Engineer: How does a binder grip a site made largely of proline, leucine, methionine and valine? Such side chains offer no hydrogen bonds, so shape matters, and lysines stand nearby. The target is a polyhydroxyalkanoic acid system protein from Acidobacteriota, and the binder is a nanobody.

Target sequence: MRGATGTGPVVGLRRMSTLTIEVPTIKGMDDLRETLDAALHEEFPGGMLKWRWEGDVIELWGPGAKGRILREEGQLVGRADLGPPASLMRPVIEKKMTRVLQKVAV

Starting nanobody: QVQLQESGGGLVMTGGSLRLSCAVSGRTSDVVAIAWFRQAPGKEREFVSGMSWDGGDSYSADSVKDRFTISRDKTKNTVYLQMNSLKPEDTAVYYCAAADPDSPGFFFDFRGADYWGQGTQVTVSS

The predicted pose of the binder on its target:
């Protein structure tokens, strides 16, 4: 027996795709905080991508997107799961995030 | 450069169907995603339905998601919007729009699309 009225449309299963970007850096996350925030604002204006620092990790999210940026073994790493609508723009998101990480890693 | 040309608009009765076409030409290797937008008289242009150029994902606005389907014929570089169960509130000029790798954002803001067609009128009568 259904516990709630089920009159809404049936939503099909969405595919999620994984995006991983790794950029070498000798900098620690303490050295990267201000420049990471600035680069993210520059590449993702308009408020659709949001982020929050959780210790030395950035948690990020937007419409259909969830990810994080962290430092691992000499690299600055971005990992995300993308579904619609963000996944429609995956090549753009990948290019922009690569630019963010590359810019701050120098 | 990418050029877009819509066709398939017209007059249709409530409950009817239409299929819009968007022919994509020029440097189509630069296209990342394509979407349909519409603009009714006196209203702002709004997102209708979009898809990644590779065909892996699509997304439709809530108001149309059970009635409209976006698809692509890869052999012809043509994108379609199948519109079923049409209502008078679907009356609008329909535009196709495309983004390239340098697009400023997501397709939810029409300013994020780089290329636009000229539009095709859809009129749904009672």
């Amino acid at each position: 027996m259904r516990g709630a009225t089920g009159t809404g449309p049936v939503v099909g299963l969405r595919r999620m795709s994984t995006l991983t970007i790794e950029v070498p850096t000798i900098k620690g996350m303490d050295d990267l905080r201000e420049t990471l925030d600035a680069a993210l604002h520059e590449e993702f204006p308009g408020g659709m991508l949001k982020w929050r620092w959780e210790g030395d990790v950035i948690e990020l999210w937007g419409p259909g997107a969830k990810g994080r940026i962290l430092r691992e073994e000499g690299q600055l790493v971005g990992r995300a799961d993308l579904g619609p609508p963000a996944s429609l723009m995956r090549p753009v998101i990948e290019k922009k995030m690569t630019r963010v990480l590359q810019k701050v890693a120098v | 450069q990418v050029q877009l040309q819509e066709s398939g608009g017209g007059l249709v009765m409530t409950g009817g169907s239409l299929r819009l076409s968007c022919a994509v030409s020029g440097r189509t290797s630069d296209v990342v995603a394509i979407a349909w937008f519409r603009q009714a008289p006196g209203k702002e242009r709004e997102f209708v339905s979009g898809m990644s150029w590779d065909g892996g994902d699509s997304y439709s606005a809530d108001s149309v998601k059970d009635r409209f389907t976006i698809s692509r014929d890869k052999t012809k570089n043509t994108v379609y919007l199948q519109m079923n169960s049409l209502k008078p509130e679907d009356t609008a000029v329909y535009y196709c729009a495309a983004a390239d790798p340098d697009s400023p954002g997501f397709f939810f803001d029409f300013r994020g699309a780089d290329y636009w067609g000229q539009g095709t009128q859809v009129t749904v009568s009672s």

Analyst: Every structure and binding verdict here is computed rather than measured. Numbering runs sequentially along each chain, not by an antibody scheme. Each trial mutates the reference, meaning the best nanobody so far.

Engineer: The first trial combines A33T, Y59D and F108L. The binder's Ala33 grazes target Leu88 and Met89, Tyr59 rests on Pro84 and Pro85, and Phe108 meets Met48, Pro63 and Pro85. Does the variant retain less affinity than the starting design?

Analyst: Yes, it is predicted to retain less, and no reliable pose emerges. Removing two aromatic rings from nonpolar partners may be costly, but the mutations cannot be separated.

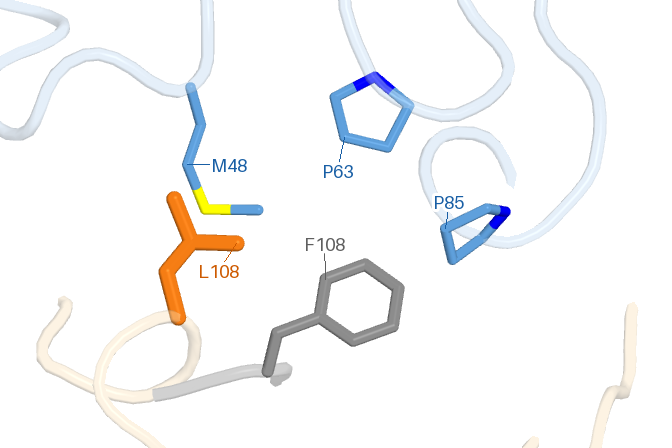
F108L, overlaid on the earlier pose near Met48, Pro63 and Pro85, with the old side chain gray, the new one orange and target residues blue. Here and below, any dashes link polar atoms that lie close in one sampled model; the text goes by what most predictions agree on, which may be fewer bonds.

Engineer: Next are D57G and D100P. Asp57 lies against target Pro84 and Leu88 and hydrogen-bonds to Ser87, while Asp100 brushes Val92. Which binds more tightly, variant or reference?

Analyst: The reference, by a wide predicted margin. The variant's placement is uncertain. Glycine cannot make that side-chain hydrogen bond, and proline could distort CDR3.

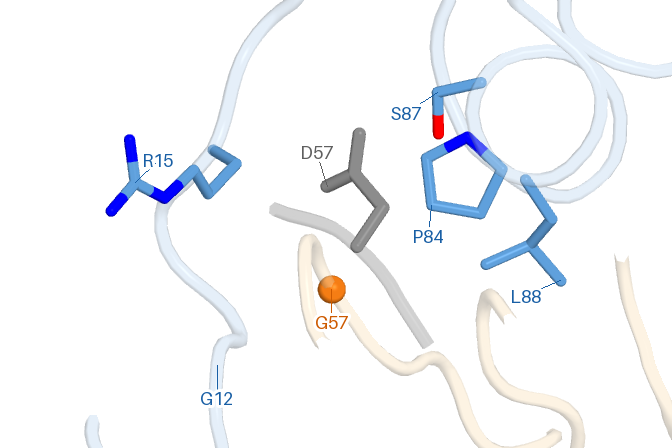
D57G, with target Pro84, Ser87 and Leu88.

Engineer: Take S52T, Y59W and F106N. Ser52 touches target Leu88, Tyr59 covers the proline pair, and Phe106 contacts Met48, Met89 and Ile93. Is binding tightened or loosened?

Analyst: Greatly loosened in the model, with no dependable docking. Asparagine is a poor chemical match for those greasy partners, though the added bulk at 52 and 59 may also matter.

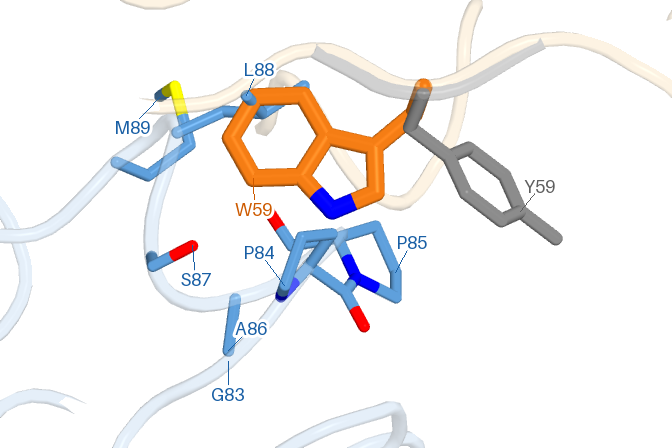
Y59W, overlaid on the earlier pose beside target Pro84, Pro85 and Leu88.

Engineer: What about D57E, G105W and F107Y? Asp57 bonds to target Ser87, Gly105 skims Met89, and Phe107 leans on that methionine. Stronger or weaker?

Analyst: Weaker, as computed, and the complex cannot be placed with confidence. All three side chains grow, so crowding is plausible.

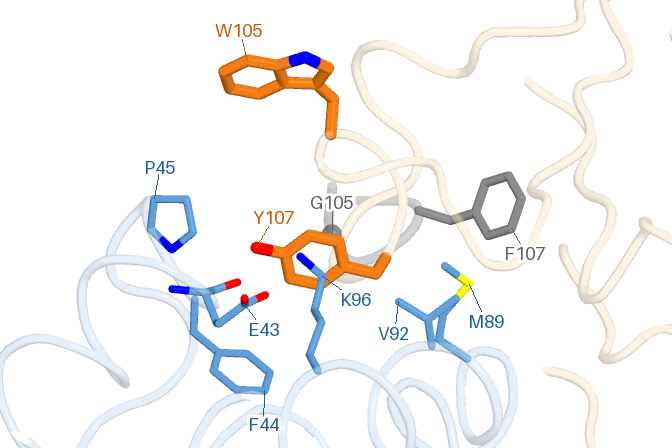
F107Y and G105W, overlaid on the earlier pose near target Phe44, Met89, Val92 and Lys96.

Engineer: V32G comes alone. Val32, in CDR1, sits against Pro91 and Val92 on the target's helix. Improvement or regression?

Analyst: A large predicted regression, without a trustworthy pose. Glycine removes the nonpolar side chain and frees the backbone, so valine probably supplies both packing and loop stability.

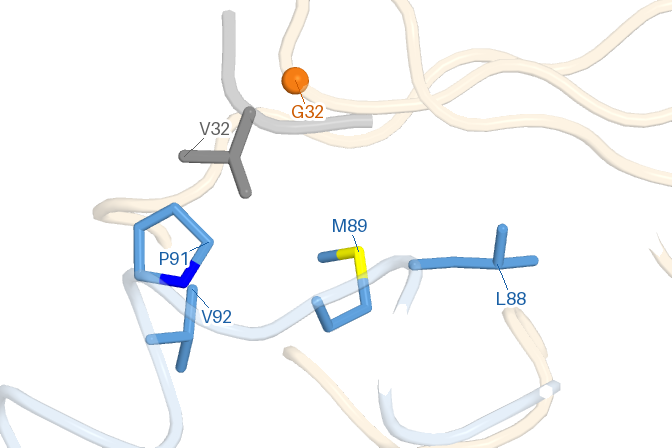
V32G, with target Pro91 and Val92.

Engineer: Now A33Y with S58W. Ala33 just reaches target Leu88 and Met89, and Ser58 just reaches Pro84 and Leu88. Would this variant be preferred?

Analyst: No, the reference is expected to bind far better. The variant finds no convincing position, perhaps because one or both rings lack room.

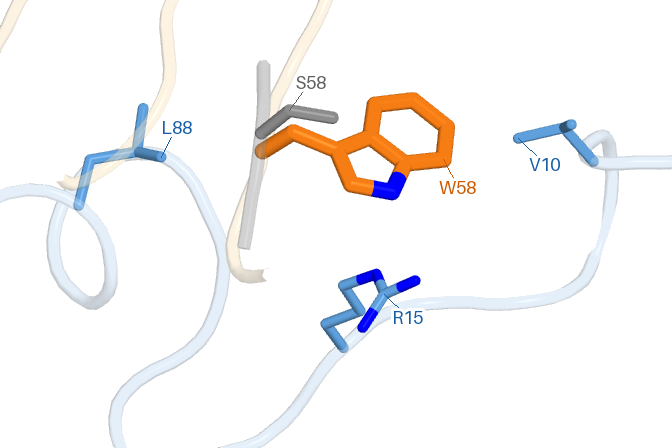
S58W, with target Val10, Arg15 and Leu88.

Engineer: Consider S52A, S58T and P104A. Ser52 contacts target Leu88, Ser58 grazes Pro84 and Leu88, and Pro104 brushes Lys96. Does this variant retain less affinity?

Analyst: No, it is predicted to hold more, and it becomes the reference. Ala52 keeps Leu88, Thr58 remains marginal, and Ala104 has no consistent partner. The binder's aromatics rearrange: Phe106 gains Phe44, Phe107 trades Met89 for Met48 and Pro85, and Phe108 leaves Met48 and Pro63. Losing a hydroxyl beside leucine may help, as may releasing proline's constraint on CDR3, but neither is isolated.

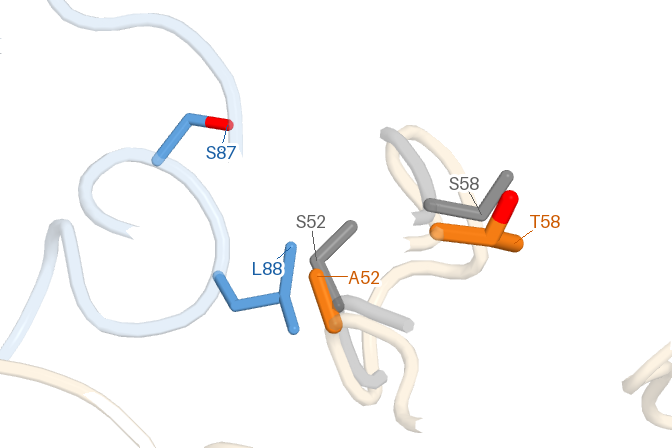
S58T and S52A, with target Ser87 and Leu88.

Engineer: Then Y59I. Tyr59 now spans target Pro84, Pro85 and Leu88. Which binds more tightly?

Analyst: The reference, by far, according to the prediction. No credible pose remains. Hydrophobicity alone seems insufficient, and tyrosine's flat face probably fits the proline rings in a way a branched chain cannot.

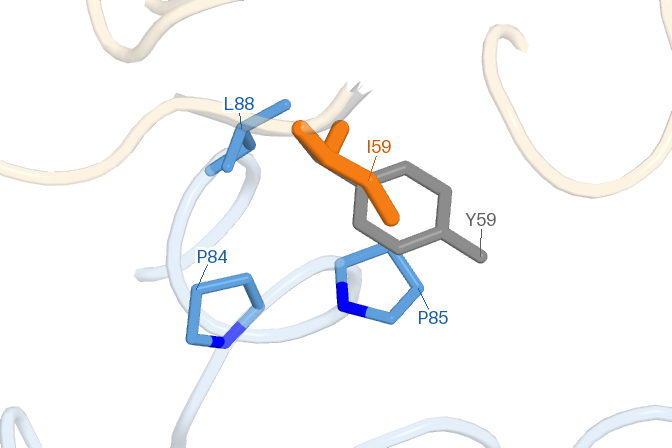
Y59I, overlaid on the earlier pose against target Pro84, Pro85 and Leu88.

Engineer: D57N comes with Y59R. Asp57 touches target Pro84 and bonds to Ser87, and Tyr59 covers the prolines and Leu88. Tightened or loosened?

Analyst: Sharply loosened, the model suggests, with the binding position unresolved. Asparagine can still hydrogen-bond, so I suspect the lost ring, although this pair also makes CDR2 more positive.

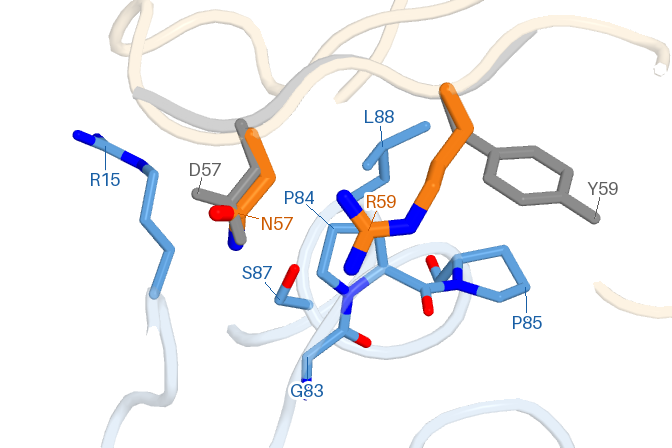
Y59R and D57N, overlaid on the earlier pose near target Arg15, Pro84, Pro85, Ser87 and Leu88.

Engineer: Take T58D alone. Thr58 makes only glancing contact with target Pro84 and Leu88. Stronger or weaker?

Analyst: Predicted to be weaker. Asp58 grazes the same residues, but the pose shifts. The binder's Phe106 gains Met89, Phe107 loses Pro85, and Phe108 swaps Met89 for Met48. A second carboxylate next to Asp57 may unsettle the loop at this nonpolar edge.

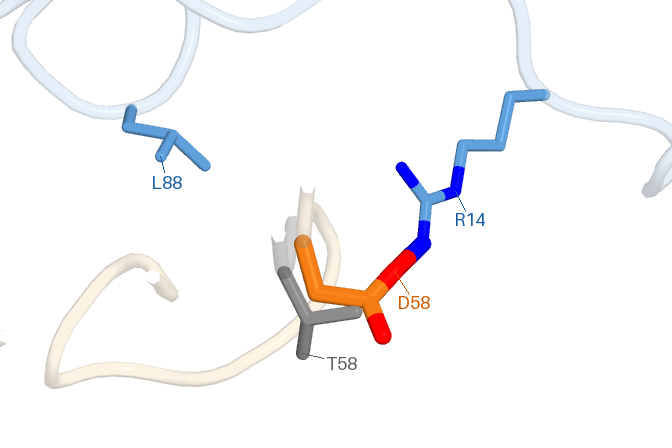
T58D, with target Arg14 and Leu88.

Engineer: Next come V32P, T58N and Y59I. Val32 meets target Pro91 and Val92, Thr58 skims Pro84 and Leu88, and Tyr59 lies across the prolines and Leu88. Improvement or regression?

Analyst: A severe computed regression, with no settled pose. Y59I alone had a similar effect, so this says little about the other two.

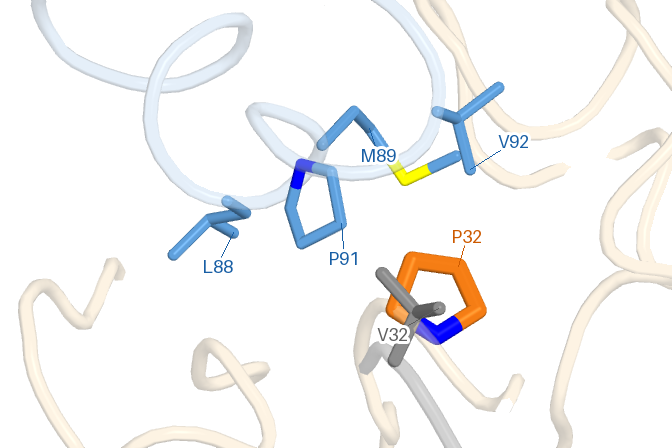
V32P, with target Pro91 and Val92.

Engineer: What of F110E? Phe110, in CDR3, has no stable contact with the target. Would the variant be preferred?

Analyst: Yes, it is predicted to bind better and takes over as the reference. Glu110 has no stable partner in this model either, so its contacts don't explain the gain. Replacing an unused hydrophobic ring might favor a more suitable loop shape.

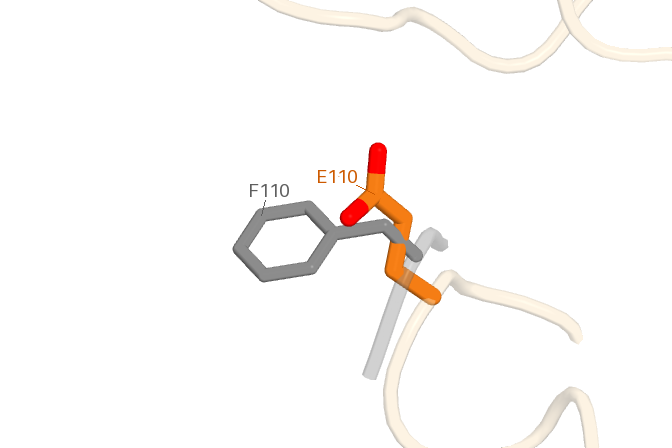
F110E, with no target residue near enough to be drawn.

Engineer: Now A52Y, F108N and R111T. Ala52 touches target Leu88, Phe108 rests on Met89, and Arg111 hydrogen-bonds to the backbone of Pro45. Does the variant retain less affinity?

Analyst: Yes, much less is predicted, and its docking is unreliable. Crowding at 52, lost packing at 108 and a lost hydrogen bond at 111 could each contribute.

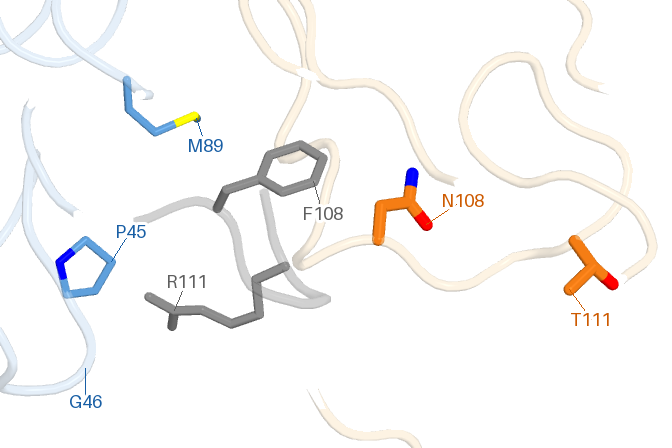
F108N and R111T, overlaid on the earlier pose near target Pro45, Gly46 and Met89.

Engineer: Consider A33S with D57E. Ala33 now sits against target Leu88, while Asp57 touches Pro84 and bonds to Ser87. Which binds more tightly?

Analyst: The reference, in the prediction. Ser33 keeps Leu88, and Glu57 keeps the Ser87 bond but leaves Pro84 to lie against Ser87 and Leu88. The binder's Phe106 adds Pro63. Preserving the bond is apparently not enough: the longer acid may fit less well, or serine's hydroxyl may be unwelcome beside leucine.

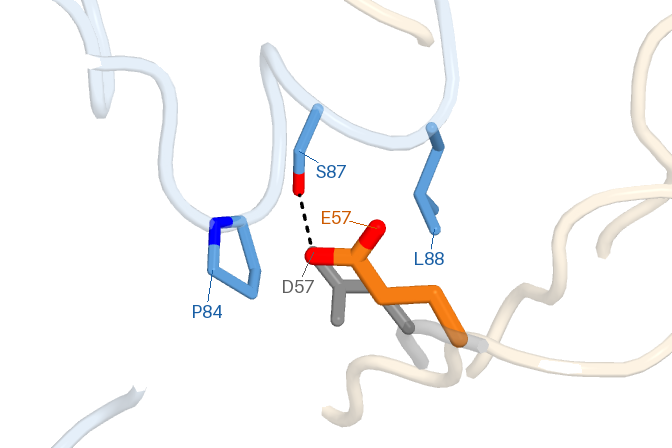
D57E, with target Pro84, Ser87 and Leu88.

Engineer: Then G112D. Gly112 only brushes target Met89. Tightened or loosened?

Analyst: Loosened, going by the model. Asp112 still grazes Met89, and the binder's Phe106 even gains Gly62, Pro63 and Ala65, so the contacts don't account for the decline. A charge near methionine or the loss of glycine's flexibility might.

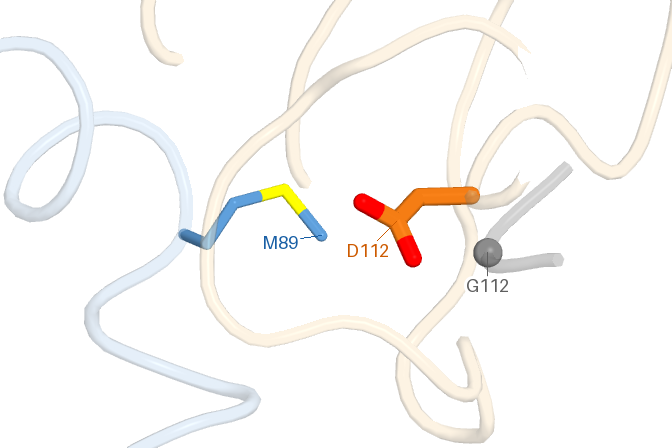
G112D, with target Met89.

Engineer: Take A99T and S103Y. Ala99 contacts target Met89, and Ser103 contacts Val92. Stronger or weaker?

Analyst: Stronger by prediction, making this the new reference. Thr99 keeps Met89, and Tyr103 bridges Met89 and Val92. Elsewhere on the binder, Val32 gains Val92 and Phe106 gains Pro63 and Ala86, while Phe107 loses Met48 and Pro63 and Phe108 loses Met89. The tyrosine plausibly covers more of the nonpolar helix, though Thr99 may share the credit.

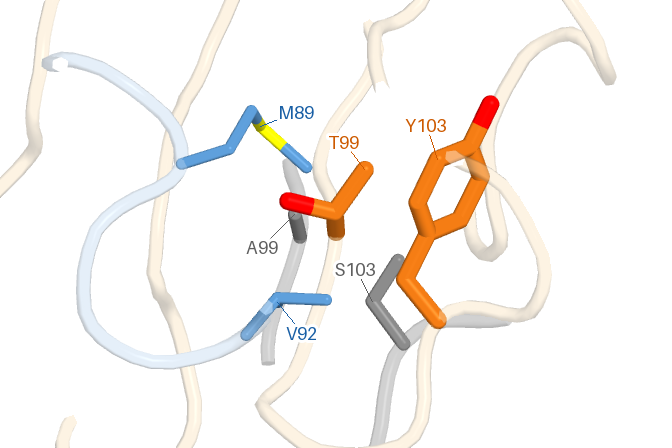
S103Y and A99T, with target Met89 and Val92.

Engineer: And G105L? Gly105 now lightly touches target Val92 and Lys96. Improvement or regression?

Analyst: A large predicted regression, leaving no well-defined pose. Together with the earlier tryptophan variant, this suggests that the loop needs glycine's small size or backbone freedom here.

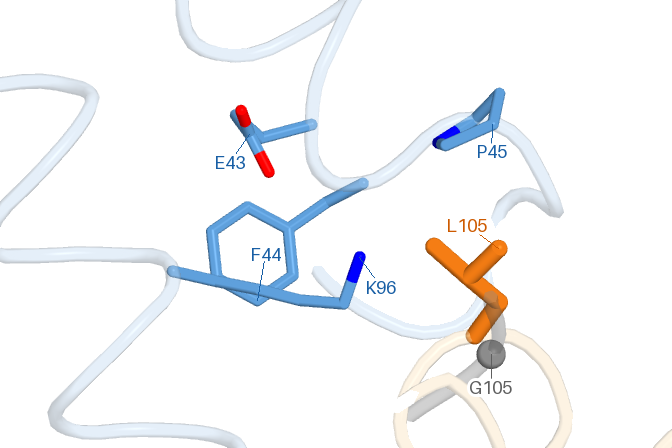
G105L, with target Glu43, Phe44, Pro45 and Lys96.

Engineer: Which design is best overall?

Analyst: The one carrying S52A, S58T, A99T, S103Y, P104A and F110E. It is predicted to bind far better than the start, with moderate confidence in its interface.

Final nanobody: QVQLQESGGGLVMTGGSLRLSCAVSGRTSDVVAIAWFRQAPGKEREFVSGMAWDGGDTYSADSVKDRFTISRDKTKNTVYLQMNSLKPEDTAVYYCAATDPDYAGFFFDERGADYWGQGTQVTVSS

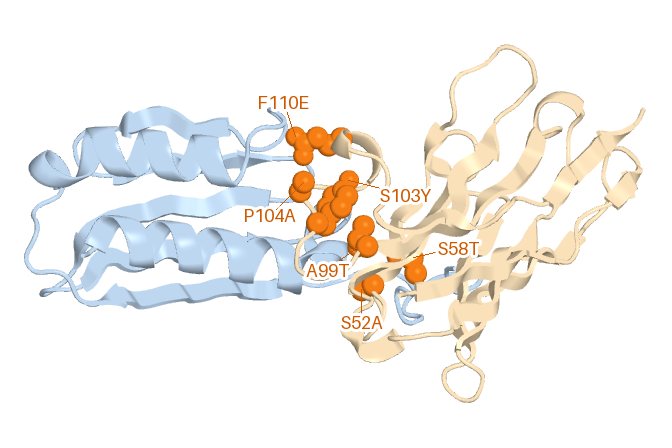
The final complex, with the target pale blue, the binder pale orange and the changed side chains as orange spheres.

Engineer: So what does this target want from a binder?

Analyst: The predictions favor nonpolar coverage of the target from Pro84 to Ile93. On the binder, that means valine at 32 against Pro91 and Val92, small alanines at 33 and 52 against Leu88, and tyrosine at 59 over Pro84, Pro85 and Leu88. In CDR3, Thr99 meets Met89, Tyr103 covers Met89 and Val92, and Phe107 covers Pro85, Leu88 and Met89. Phe106 nestles among Phe44, Met48, Leu49, Pro63, Ala86 and Ile93.

Polar contacts border this patch. The binder's Asp57 bonds to Ser87, Asp102 forms a salt bridge with Lys95, and the Ala104 backbone bonds to Lys96. In the final model, Asp109 lies against Met48, and Glu110, initially without a partner, bonds to the backbone of Gly47 and Met48.

The single mutations argue against glycine at 32, isoleucine at 59, bulk at 105, and aspartate at 58 or 112. Large rings at 33, 52 or 58 and polar replacements for Phe106 or Phe108 also look unfavorable, though that evidence comes only from combined mutations.